Target, S-adenosylmethionine decarboxylase proenzyme: MEYSTFGRHVAVDTWGVEFELLNDAQFLEAQLVEAAEACGATVMSVQSKQFEPQGATVLVLLSESHLSIHTYPERGFAAIDCYTCGETVDPQLAIDYLVSVLKPKKTYAKKLIRGLGELQVESPKCKLAELV

Starting antibody Fv, with VH and VL each numbered sequentially: VH: QVQLVQSGAEMKKPGASVKVSCKASGYNFILSTIHWVRQAPGQGLEWMGWIIIIIDVINYAQKFQDWVTMTRDTSINTAYMELRLRSDDTAVYYCARKEYISRHNLLLDWGQGTLVTVSS VL: DIQMTQSPSFLSASVGDRVTITCRASQGIGNKLAWYQQKPGKAPKLLIYAASNLQRGVPSRFGGSGSGTEFTLTISSLQPEDFATYYCQQLLHRPHTFGPGTKVEIK

The two are predicted to dock like this:
């Protein structure tokens, strides 16, 4: 078996999210860890920061790479990204979990295929490409 | 106060099905994952799998993959575990809630257990 | 699957004894290990999480240590209420397997 550099990287913008959810770093930390487990990733470590006067950042280190969120509660906005190496962990399940929890009014997403040469955006028929 | 209250004991024959319920209270059931664990008489604990309530995603231990079904009903805050019984499935079946404390997942809250007895 | 073993499977001890129970994982699990106490007819009770952290409300005579593949649960001075079966569980990879248990009986 040969090591692969293959990975999937999903970036998602969520709009219209409740202020209270986005301004709670401890809540977001718990939910990102749950999202990682939902997609079958292994959580290695977590860092989180509650900002003043509002906003939060959570970074989850995975054996398979990472999951993160950065929030702007005053705008109802969160930027989420999940990068996983290999073929066994699909970052889409982590994204699906977080979207279900945050209940945004709008989402915009792109998926990058990494490690195979020039960066490729996944086909328009992919569910991620249709999250607009 | 978090509580998980399970359905009562069952006596069944091999080949019958049993559906054990686990009713949750005292916390937000939607944002939880429920684990199922069984214990045969005089034996140790055996992890059967979990259900992630909000997205209805189930992960079974491979041993149970083909004959156990985990479901939930969010309108009544209840998780279910159904299995098609064989003669060696006599056990106490527990539900447990995964809780996130100090950056670690752990099984803090357990149901009281449901004894399922399989006899011919 | 990560296999978990415990030793001893059974021990007899007297009130006041120091008791040590060992748990071994078939591969490294970092500190993703919990210890439970179970009394007959009762659900398991969490004692230790993350290998060494004492759960709230658990007496300080209980302690946990170890990382990687080898872990211990120690009871520094055994009390009458401590006669029970003790299980470890790894929480790194699914299935989240339990050890086979260690029964502690009165001598």
């Amino acid at each position: 078996m040969e090591y692969s550099t293959f990975g999937r990287h999903v970036a998602v913008d969520t709009w219209g999210v409740e202020f209270e959810l986005l301004n709670d770093a401890q809540f977001l930390e718990a939910q990102l860890v749950e999202a990682a487990e939902a997609c079958g990733a292994t959580v290695m470590s977590v860092q989180s920061k509650q900002f003043e006067p509002q906003g939060a950042t959570v970074l989850v280190l995975l054996s398979e790479s990472h999951l993160s969120i950065h929030t702007y509660p005053e705008r109802g906005f969160a930027a989420i990204d999940c990068y996983t190496c290999g073929e066994t962990v699909d970052p889409q399940l982590a994204i699906d979990y977080l979207v279900s929890v945050l209940k945004p009014k709008k989402t915009y997403a792109k998926k990058l295929i990494r490690g195979l040469g020039e960066l490729q955006v996944e086909s328009p028929k992919c569910k991620l490409a249709e999250l607009v | 106060q978090v509580q998980l209250v399970q359905s009562g004991a069952e006596m069944k024959k091999p080949g019958a099905s049993v559906k054990v319920s686990c009713k949750a209270s005292g916390y937000n059931f939607i944002l939880s994952t429920i684990h199922w664990v069984r214990q045969a008489p005089g034996q140790g604990l055996e992890w059967m799998g979990w259900i992630i309530i909000i997205i209805d995603v189930i992960n079974y231990a491979q041993k149970f993959q083909d004959w156990v079904t985990m479901t939930r009903d969010t309108s009544i805050n209840t998780a279910y575990m159904e299995l098609r019984l064989r003669s060696d499935d006599t056990a106490v079946y527990y539900c447990a809630r995964k809780e996130y404390i100090s950056r670690h997942n752990l099984l803090l809250d357990w149901g009281q257990g449901t004894l399922v007895t399989v006899s011919s | 699957d990560i296999q978990m073993t415990q030793s001893p499977s059974f021990l007899s001890a007297s009130v006041g004894d120091r008791v040590t129970i060992t748990c071994r994982a078939s591969q490294g699990i970092g500190n993703k290990l919990a210890w439970y106490q179970q009394k007959p007819g009762k659900a398991p009770k969490l004692l230790i999480y993350a290998a060494s952290n004492l759960q709230r409300g658990v007496p300080s005579r209980f302690g946990g240590s170890g990382s990687g593949t080898e872990f211990t649960l120690t009871i520094s001075s055994l009390q009458p209420e401590d006669f029970a079966t003790y299980y470890c569980q790894q929480l790194l990879h699914r299935p989240h397997t339990f050890g086979p248990g260690t029964k502690v009986e009165i001598k």

All structures and binding effects described here were computed, and confirming them would require experiments.

## Mutant 1

VH Lys98Ser removed a CDR-H3 lysine that formed salt bridges with target Glu34 and Glu37. The edit was predicted to impair binding severely relative to the starting design, which remained the reference. The complex could not be modelled reliably. Serine is short and uncharged, and probably left both carboxylates without a needed countercharge.

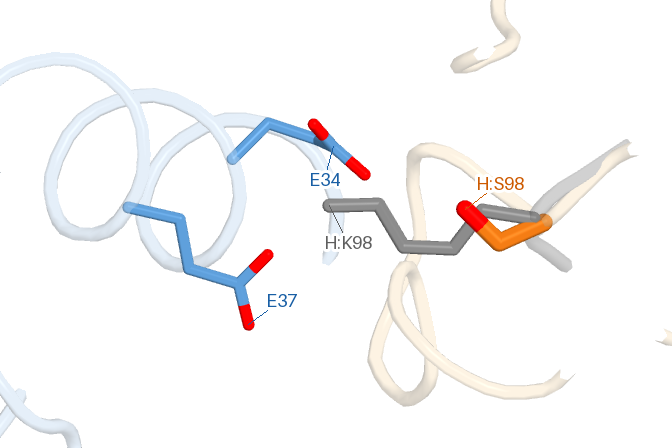
VH Lys98Ser superposed on the reference near target Glu34 and Glu37, with the old side chain gray, the new one orange and target residues blue. Each close-up shows one of several predicted models, with close polar atoms joined by dashes; only those that persist from model to model count as bonds in the text.

## Mutant 2

VH Ile52Arg + Arg103Lys + Asn105Thr changed three contacting residues. Ile52 had rested against target Ala38 and Tyr97, and Asn105 had hydrogen-bonded to target Glu37. Arg103 had paired with target Glu29 and hydrogen-bonded to the target's Ser48 and Val46 backbone. The mutant was a far poorer predicted binder. No dependable pose emerged. Placing a large, charged arginine in a hydrophobic contact was a plausible cause, although no edit was isolated.

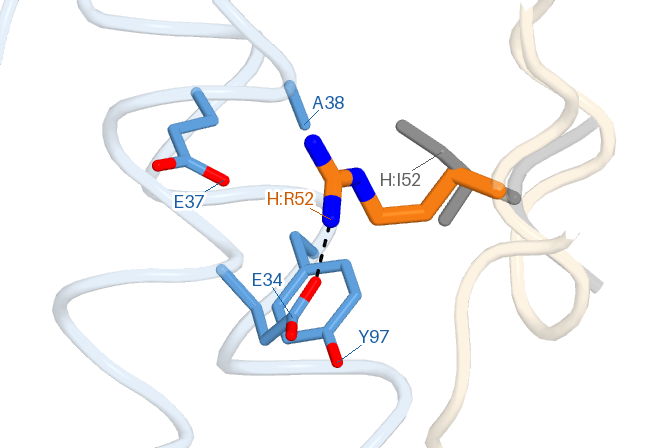
VH Ile52Arg with target Glu34, Glu37, Ala38 and Tyr97.

## Mutant 3

The edits were VH Ile54Leu + VH Tyr100Ser + VL His93Thr. Ile54 had touched target Tyr97, Ser100 and Val101; Tyr100 had lain along target Glu29, Ala30 and Val33, hydrogen-bonding to the glutamate; and His93 had packed and hydrogen-bonded with target Thr42. The combination greatly underperformed in silico, and its position on the target was uncertain. Loss of the broad aromatic ring may have mattered, but the other edits could also have contributed.

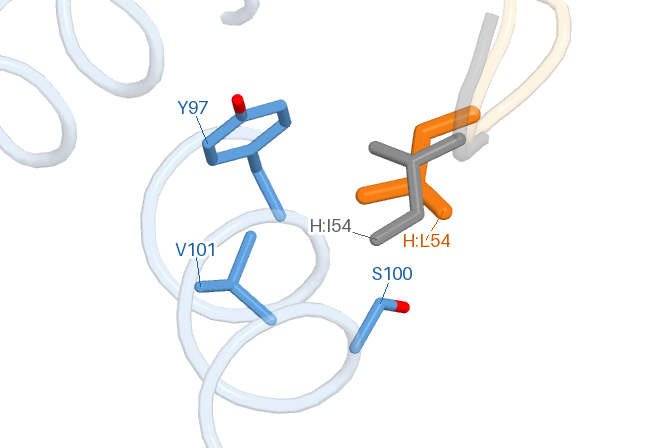
VH Ile54Leu with target Tyr97, Ser100 and Val101.

## Mutant 4

VH Val57Leu + VH Arg103Lys + VL His93Asp replaced a valine with no persistent contact, the arginine engaging target Glu29, Val46 and Ser48, and the histidine on target Thr42. The mutant was a better predicted binder and became the reference. Leu57 reached target Ala38, while Lys103 kept only the salt bridge to target Glu29 and Asp93 only a hydrogen bond to target Thr42. The added hydrophobic contact may have outweighed these losses, though individual contributions were unresolved.

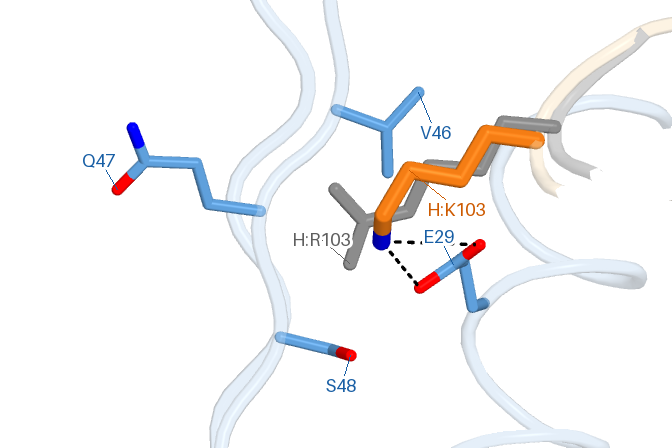
VH Arg103Lys with target Glu29, Val46, Gln47 and Ser48.

## Mutant 5

VH Leu106Phe enlarged a CDR-H3 residue that had no consistent contact with the target. It was predicted to impair binding. The phenylalanine found no partner either, but its neighbours' contacts changed. VH Lys98 lost its bridge to target Glu37, and VH Tyr100 disengaged from target Glu29. The ring probably shifted the loop, at a cost that new packing of VH Ile101 on target Gln26 and VH Lys103 on target Glu29 did not offset.

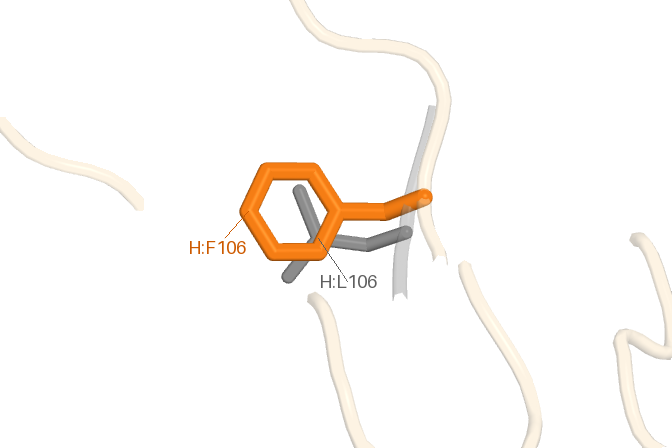
VH Leu106Phe, with no target residue near enough to be drawn.

## Mutant 6

In VH Ile52Arg + Leu57Val + Asn105Thr, the isoleucine had contacted target Ala38 and Tyr97, the leucine target Ala38, and the asparagine target Glu37. The mutant underperformed the reference by a wide margin in silico. Arg52 formed salt bridges with target Glu34 and Glu37 and still touched target Tyr97, but left Ala38. Val57 and Thr105 only grazed their former partners. The new ion pairs apparently could not replace the lost packing and hydrogen bond, perhaps because VH Lys98 already served those glutamates.

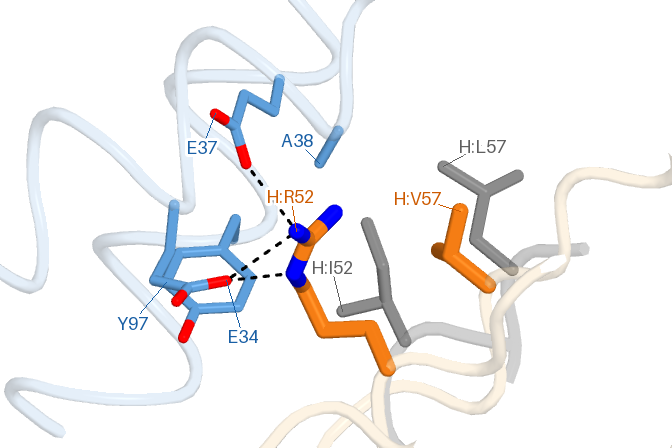
VH Ile52Arg + Leu57Val with target Glu34, Glu37, Ala38 and Tyr97.

## Mutant 7

This mutant carried VH Thr33Tyr + VH Ile54Tyr + VL Arg94Asn. Thr33 had hydrogen-bonded to target Glu34, Ile54 had covered target Tyr97, Ser100 and Val101, and Arg94 had brushed target Glu37 and Gly40. The edits were predicted to impair binding greatly. No convincing complex was obtained, so crowding by the two bulky tyrosines remained a conjecture.

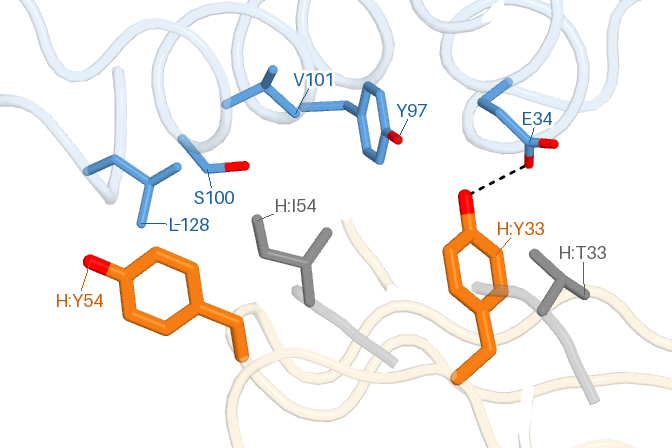
VH Thr33Tyr + Ile54Tyr with target Glu34, Tyr97, Ser100, Val101 and Leu128.

## Mutant 8

VL His96Tyr altered a CDR-L3 residue that lacked a stable target contact. The mutant outperformed the reference in silico and replaced it. Tyr96 packed against target Glu37 and hydrogen-bonded to it. VH Trp50 also gained a hydrogen bond to this glutamate, while VH Lys98 and VH Asn105 lost their interactions with it. The longer tyrosine probably brought a donor within reach of the carboxylate while its ring supported the side chain.

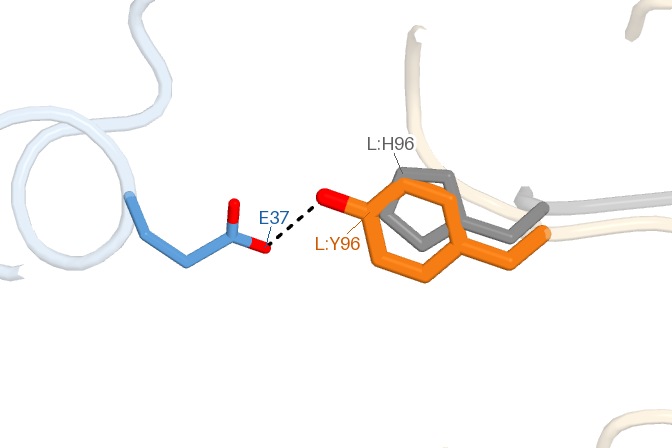
VL His96Tyr with target Glu37.

## Mutant 9

VH Thr33His + Ile52His + Ile54Met replaced the threonine bonded to target Glu34 and two isoleucines that together covered target Ala38, Tyr97, Ser100 and Val101. This was a much poorer predicted binder, with no well-defined binding mode. Polar imidazoles and a flexible methionine may have fitted this largely hydrophobic surface less well than the compact, branched originals.

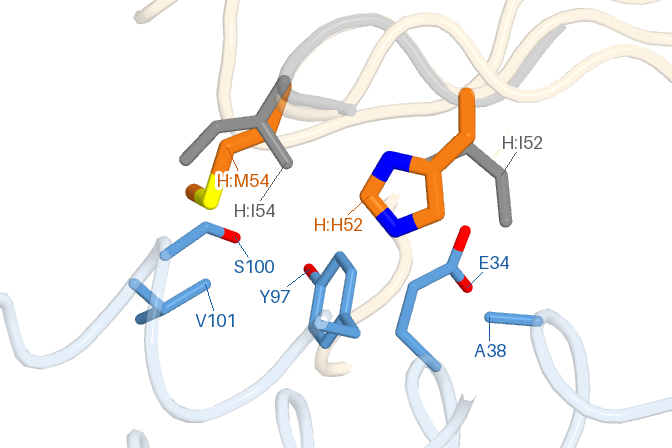
VH Ile52His + Ile54Met superposed on the reference, with target Glu34, Ala38, Tyr97, Ser100 and Val101.

## Mutant 10

VH Trp50Asn + VH Ile55Trp + VL Tyr96Lys changed both aromatic residues that packed and hydrogen-bonded with target Glu37, along with an isoleucine on target Tyr97. The mutant severely underperformed in silico and could not be placed on the target with confidence. Dismantling the aromatic surroundings of the glutamate, adding bulk at VH position 55, or both may have been responsible.

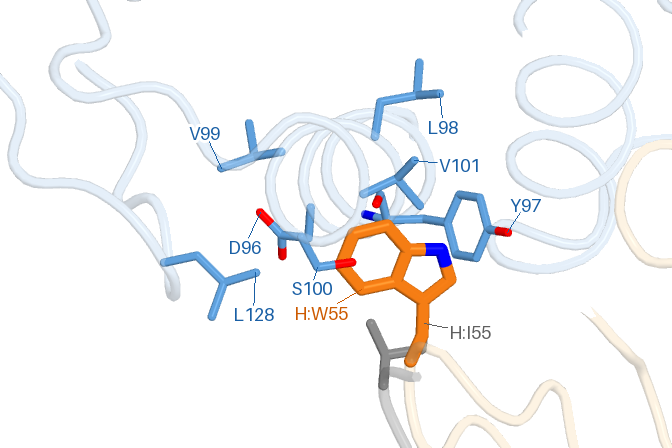
VH Ile55Trp superposed on the reference, with target Asp96 through Val101 and Leu128.

## Mutant 11

VH Ile54Leu + Leu57Val + Lys103Arg exchanged the isoleucine on target Tyr97, Ser100 and Val101, the leucine on target Ala38, and the lysine paired with target Glu29. Together the edits were predicted to impair binding. Leu54 kept the same partners, and Arg103 retained the salt bridge and regained target Ser48. However, Val57 scarcely reached target Ala38, and VH Leu31 left target Val101. The polar contacts of target Glu37 reverted from VH Trp50 and VL Tyr96 to VH Lys98 and VH Asn105. Looser hydrophobic packing or this rearrangement could have explained the result.

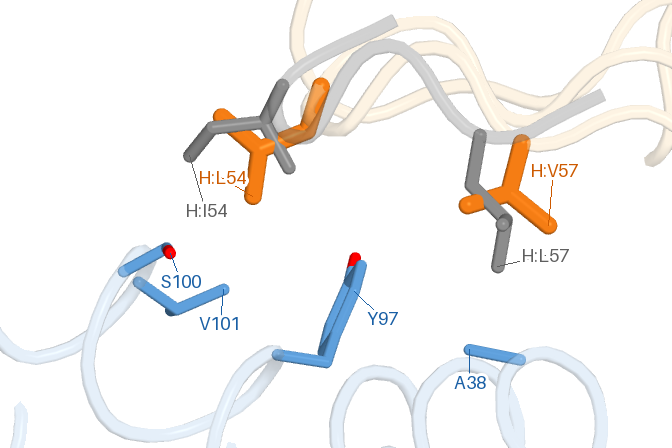
VH Ile54Leu + Leu57Val with target Ala38, Tyr97, Ser100 and Val101.

## Mutant 12

VH Lys98His + Lys103Ala + Asn105Val removed the lysines paired with target Glu34 and Glu29, respectively, and an asparagine in marginal contact with target Val33. The mutant was a poorer predicted binder. His98 hydrogen-bonded to target Glu34, Ala103 touched target Val46 and made a backbone hydrogen bond to target Glu29, and Val105 had no lasting contact. VH Tyr100 traded target Glu29 for Glu34. Reduced positive charge opposite this acidic helix probably contributed.

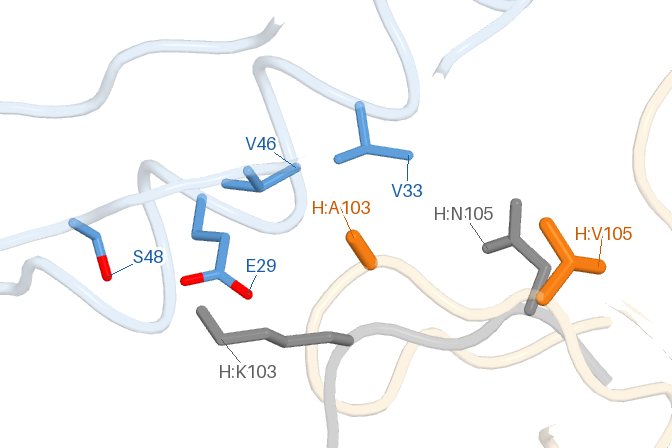
VH Lys103Ala + Asn105Val with target Glu29, Val33, Val46 and Ser48.

## Mutant 13

VH Ser102Asn + VH Leu108Ala + VL Gly30Leu changed three residues without sustained target contacts. The set was predicted to improve binding and was carried into the reference. VL Leu30 packed against target Met44, and VL Asp93 renewed its hydrogen bond to target Thr42. Neither new VH residue engaged the target. Extension of the interface onto the nonpolar methionine was the simplest explanation, although indirect effects of the VH edits were not excluded.

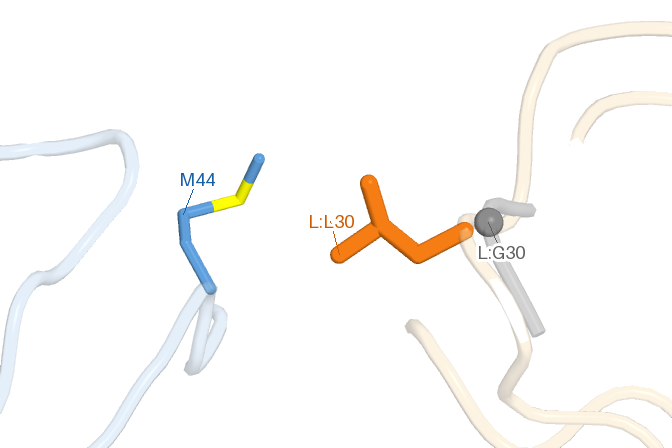
VL Gly30Leu with target Met44.

## Mutant 14

VH Ile55Asp replaced a CDR-H2 isoleucine that lay against target Tyr97. The mutant was a far poorer predicted binder. Asp55 nevertheless kept that contact and added a hydrogen bond to target Ser100 and a salt bridge to target Lys127. Elsewhere, target Glu37 lost its hydrogen bond from VH Trp50 and its packing with VL Tyr96. These losses, with the cost of stripping water from a carboxylate beside a hydrophobic patch, probably exceeded the gains.

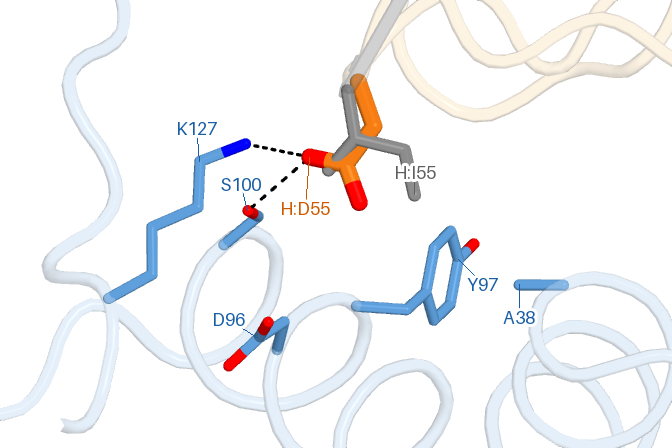
VH Ile55Asp with target Ala38, Asp96, Tyr97, Ser100 and Lys127.

## Mutant 15

VH Lys103Ser shortened the residue that formed a salt bridge with target Glu29. Predicted binding was essentially unchanged, and the reference was retained. Ser103 hydrogen-bonded to the same glutamate, suggesting that a neutral donor sufficed here, in contrast to VH position 98.

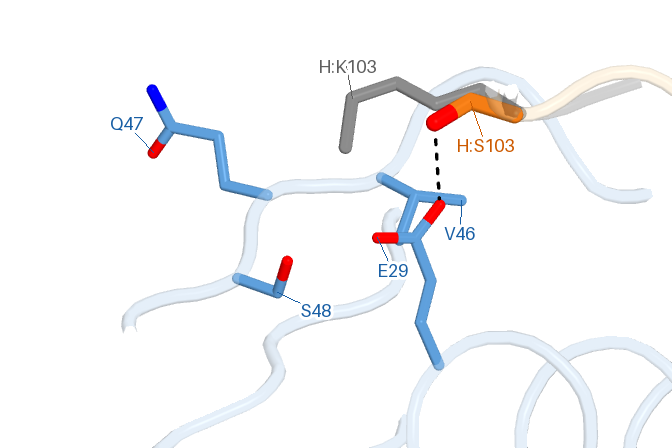
VH Lys103Ser with target Glu29, Val46, Gln47 and Ser48.

## Final design and target preferences

The best design was mutant 13, a far better predicted binder than the starting Fv, with a confidently modelled interface. It carried VH Val57Leu + Ser102Asn + Arg103Lys + Leu108Ala and VL Gly30Leu + His93Asp + His96Tyr.

Final sequence: VH: QVQLVQSGAEMKKPGASVKVSCKASGYNFILSTIHWVRQAPGQGLEWMGWIIIIIDLINYAQKFQDWVTMTRDTSINTAYMELRLRSDDTAVYYCARKEYINKHNLLADWGQGTLVTVSS VL: DIQMTQSPSFLSASVGDRVTITCRASQGILNKLAWYQQKPGKAPKLLIYAASNLQRGVPSRFGGSGSGTEFTLTISSLQPEDFATYYCQQLLDRPYTFGPGTKVEIK

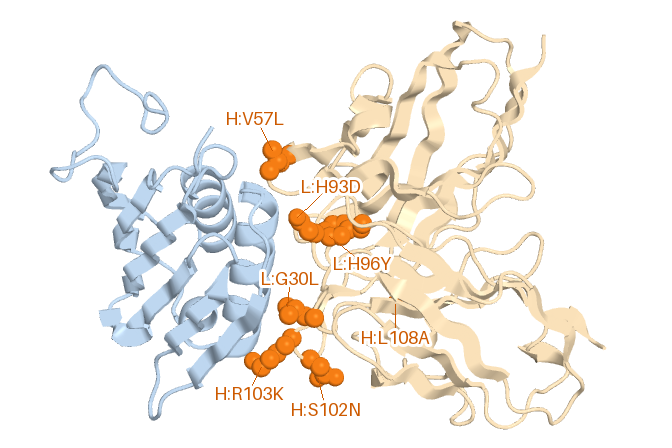
The final complex, with the target pale blue, the binder pale orange and side chains that differ from the start as orange spheres.

The predictions favoured branched aliphatic side chains (VH Leu31, Ile52, Ile54, Ile55 and Leu57) over the patch formed by target Ala38, Tyr97 and Val101. Along the acidic helix, they favoured a positive charge at VH Lys98, which bridged target Glu34 and Glu37 in the final model, and a small donor, VH Thr33, at target Glu34. Aromatic donors also suited this helix, with VH Trp50 and VL Tyr96 on target Glu37 and VH Tyr100 on target Glu29. Either lysine or serine served at VH position 103. Leucines at VL positions 30 and 92 covered target Met44 and Thr42, respectively, and VL Asp93 hydrogen-bonded to that threonine.

The predictions disfavoured serine at VH position 98, aspartate at VH position 55 and phenylalanine at VH position 106. They also disfavoured combinations that removed the aromatic donors or put polar or bulky residues into the aliphatic cluster. Additional salt bridges did not improve predicted binding when they came at the expense of that cluster's hydrophobic character.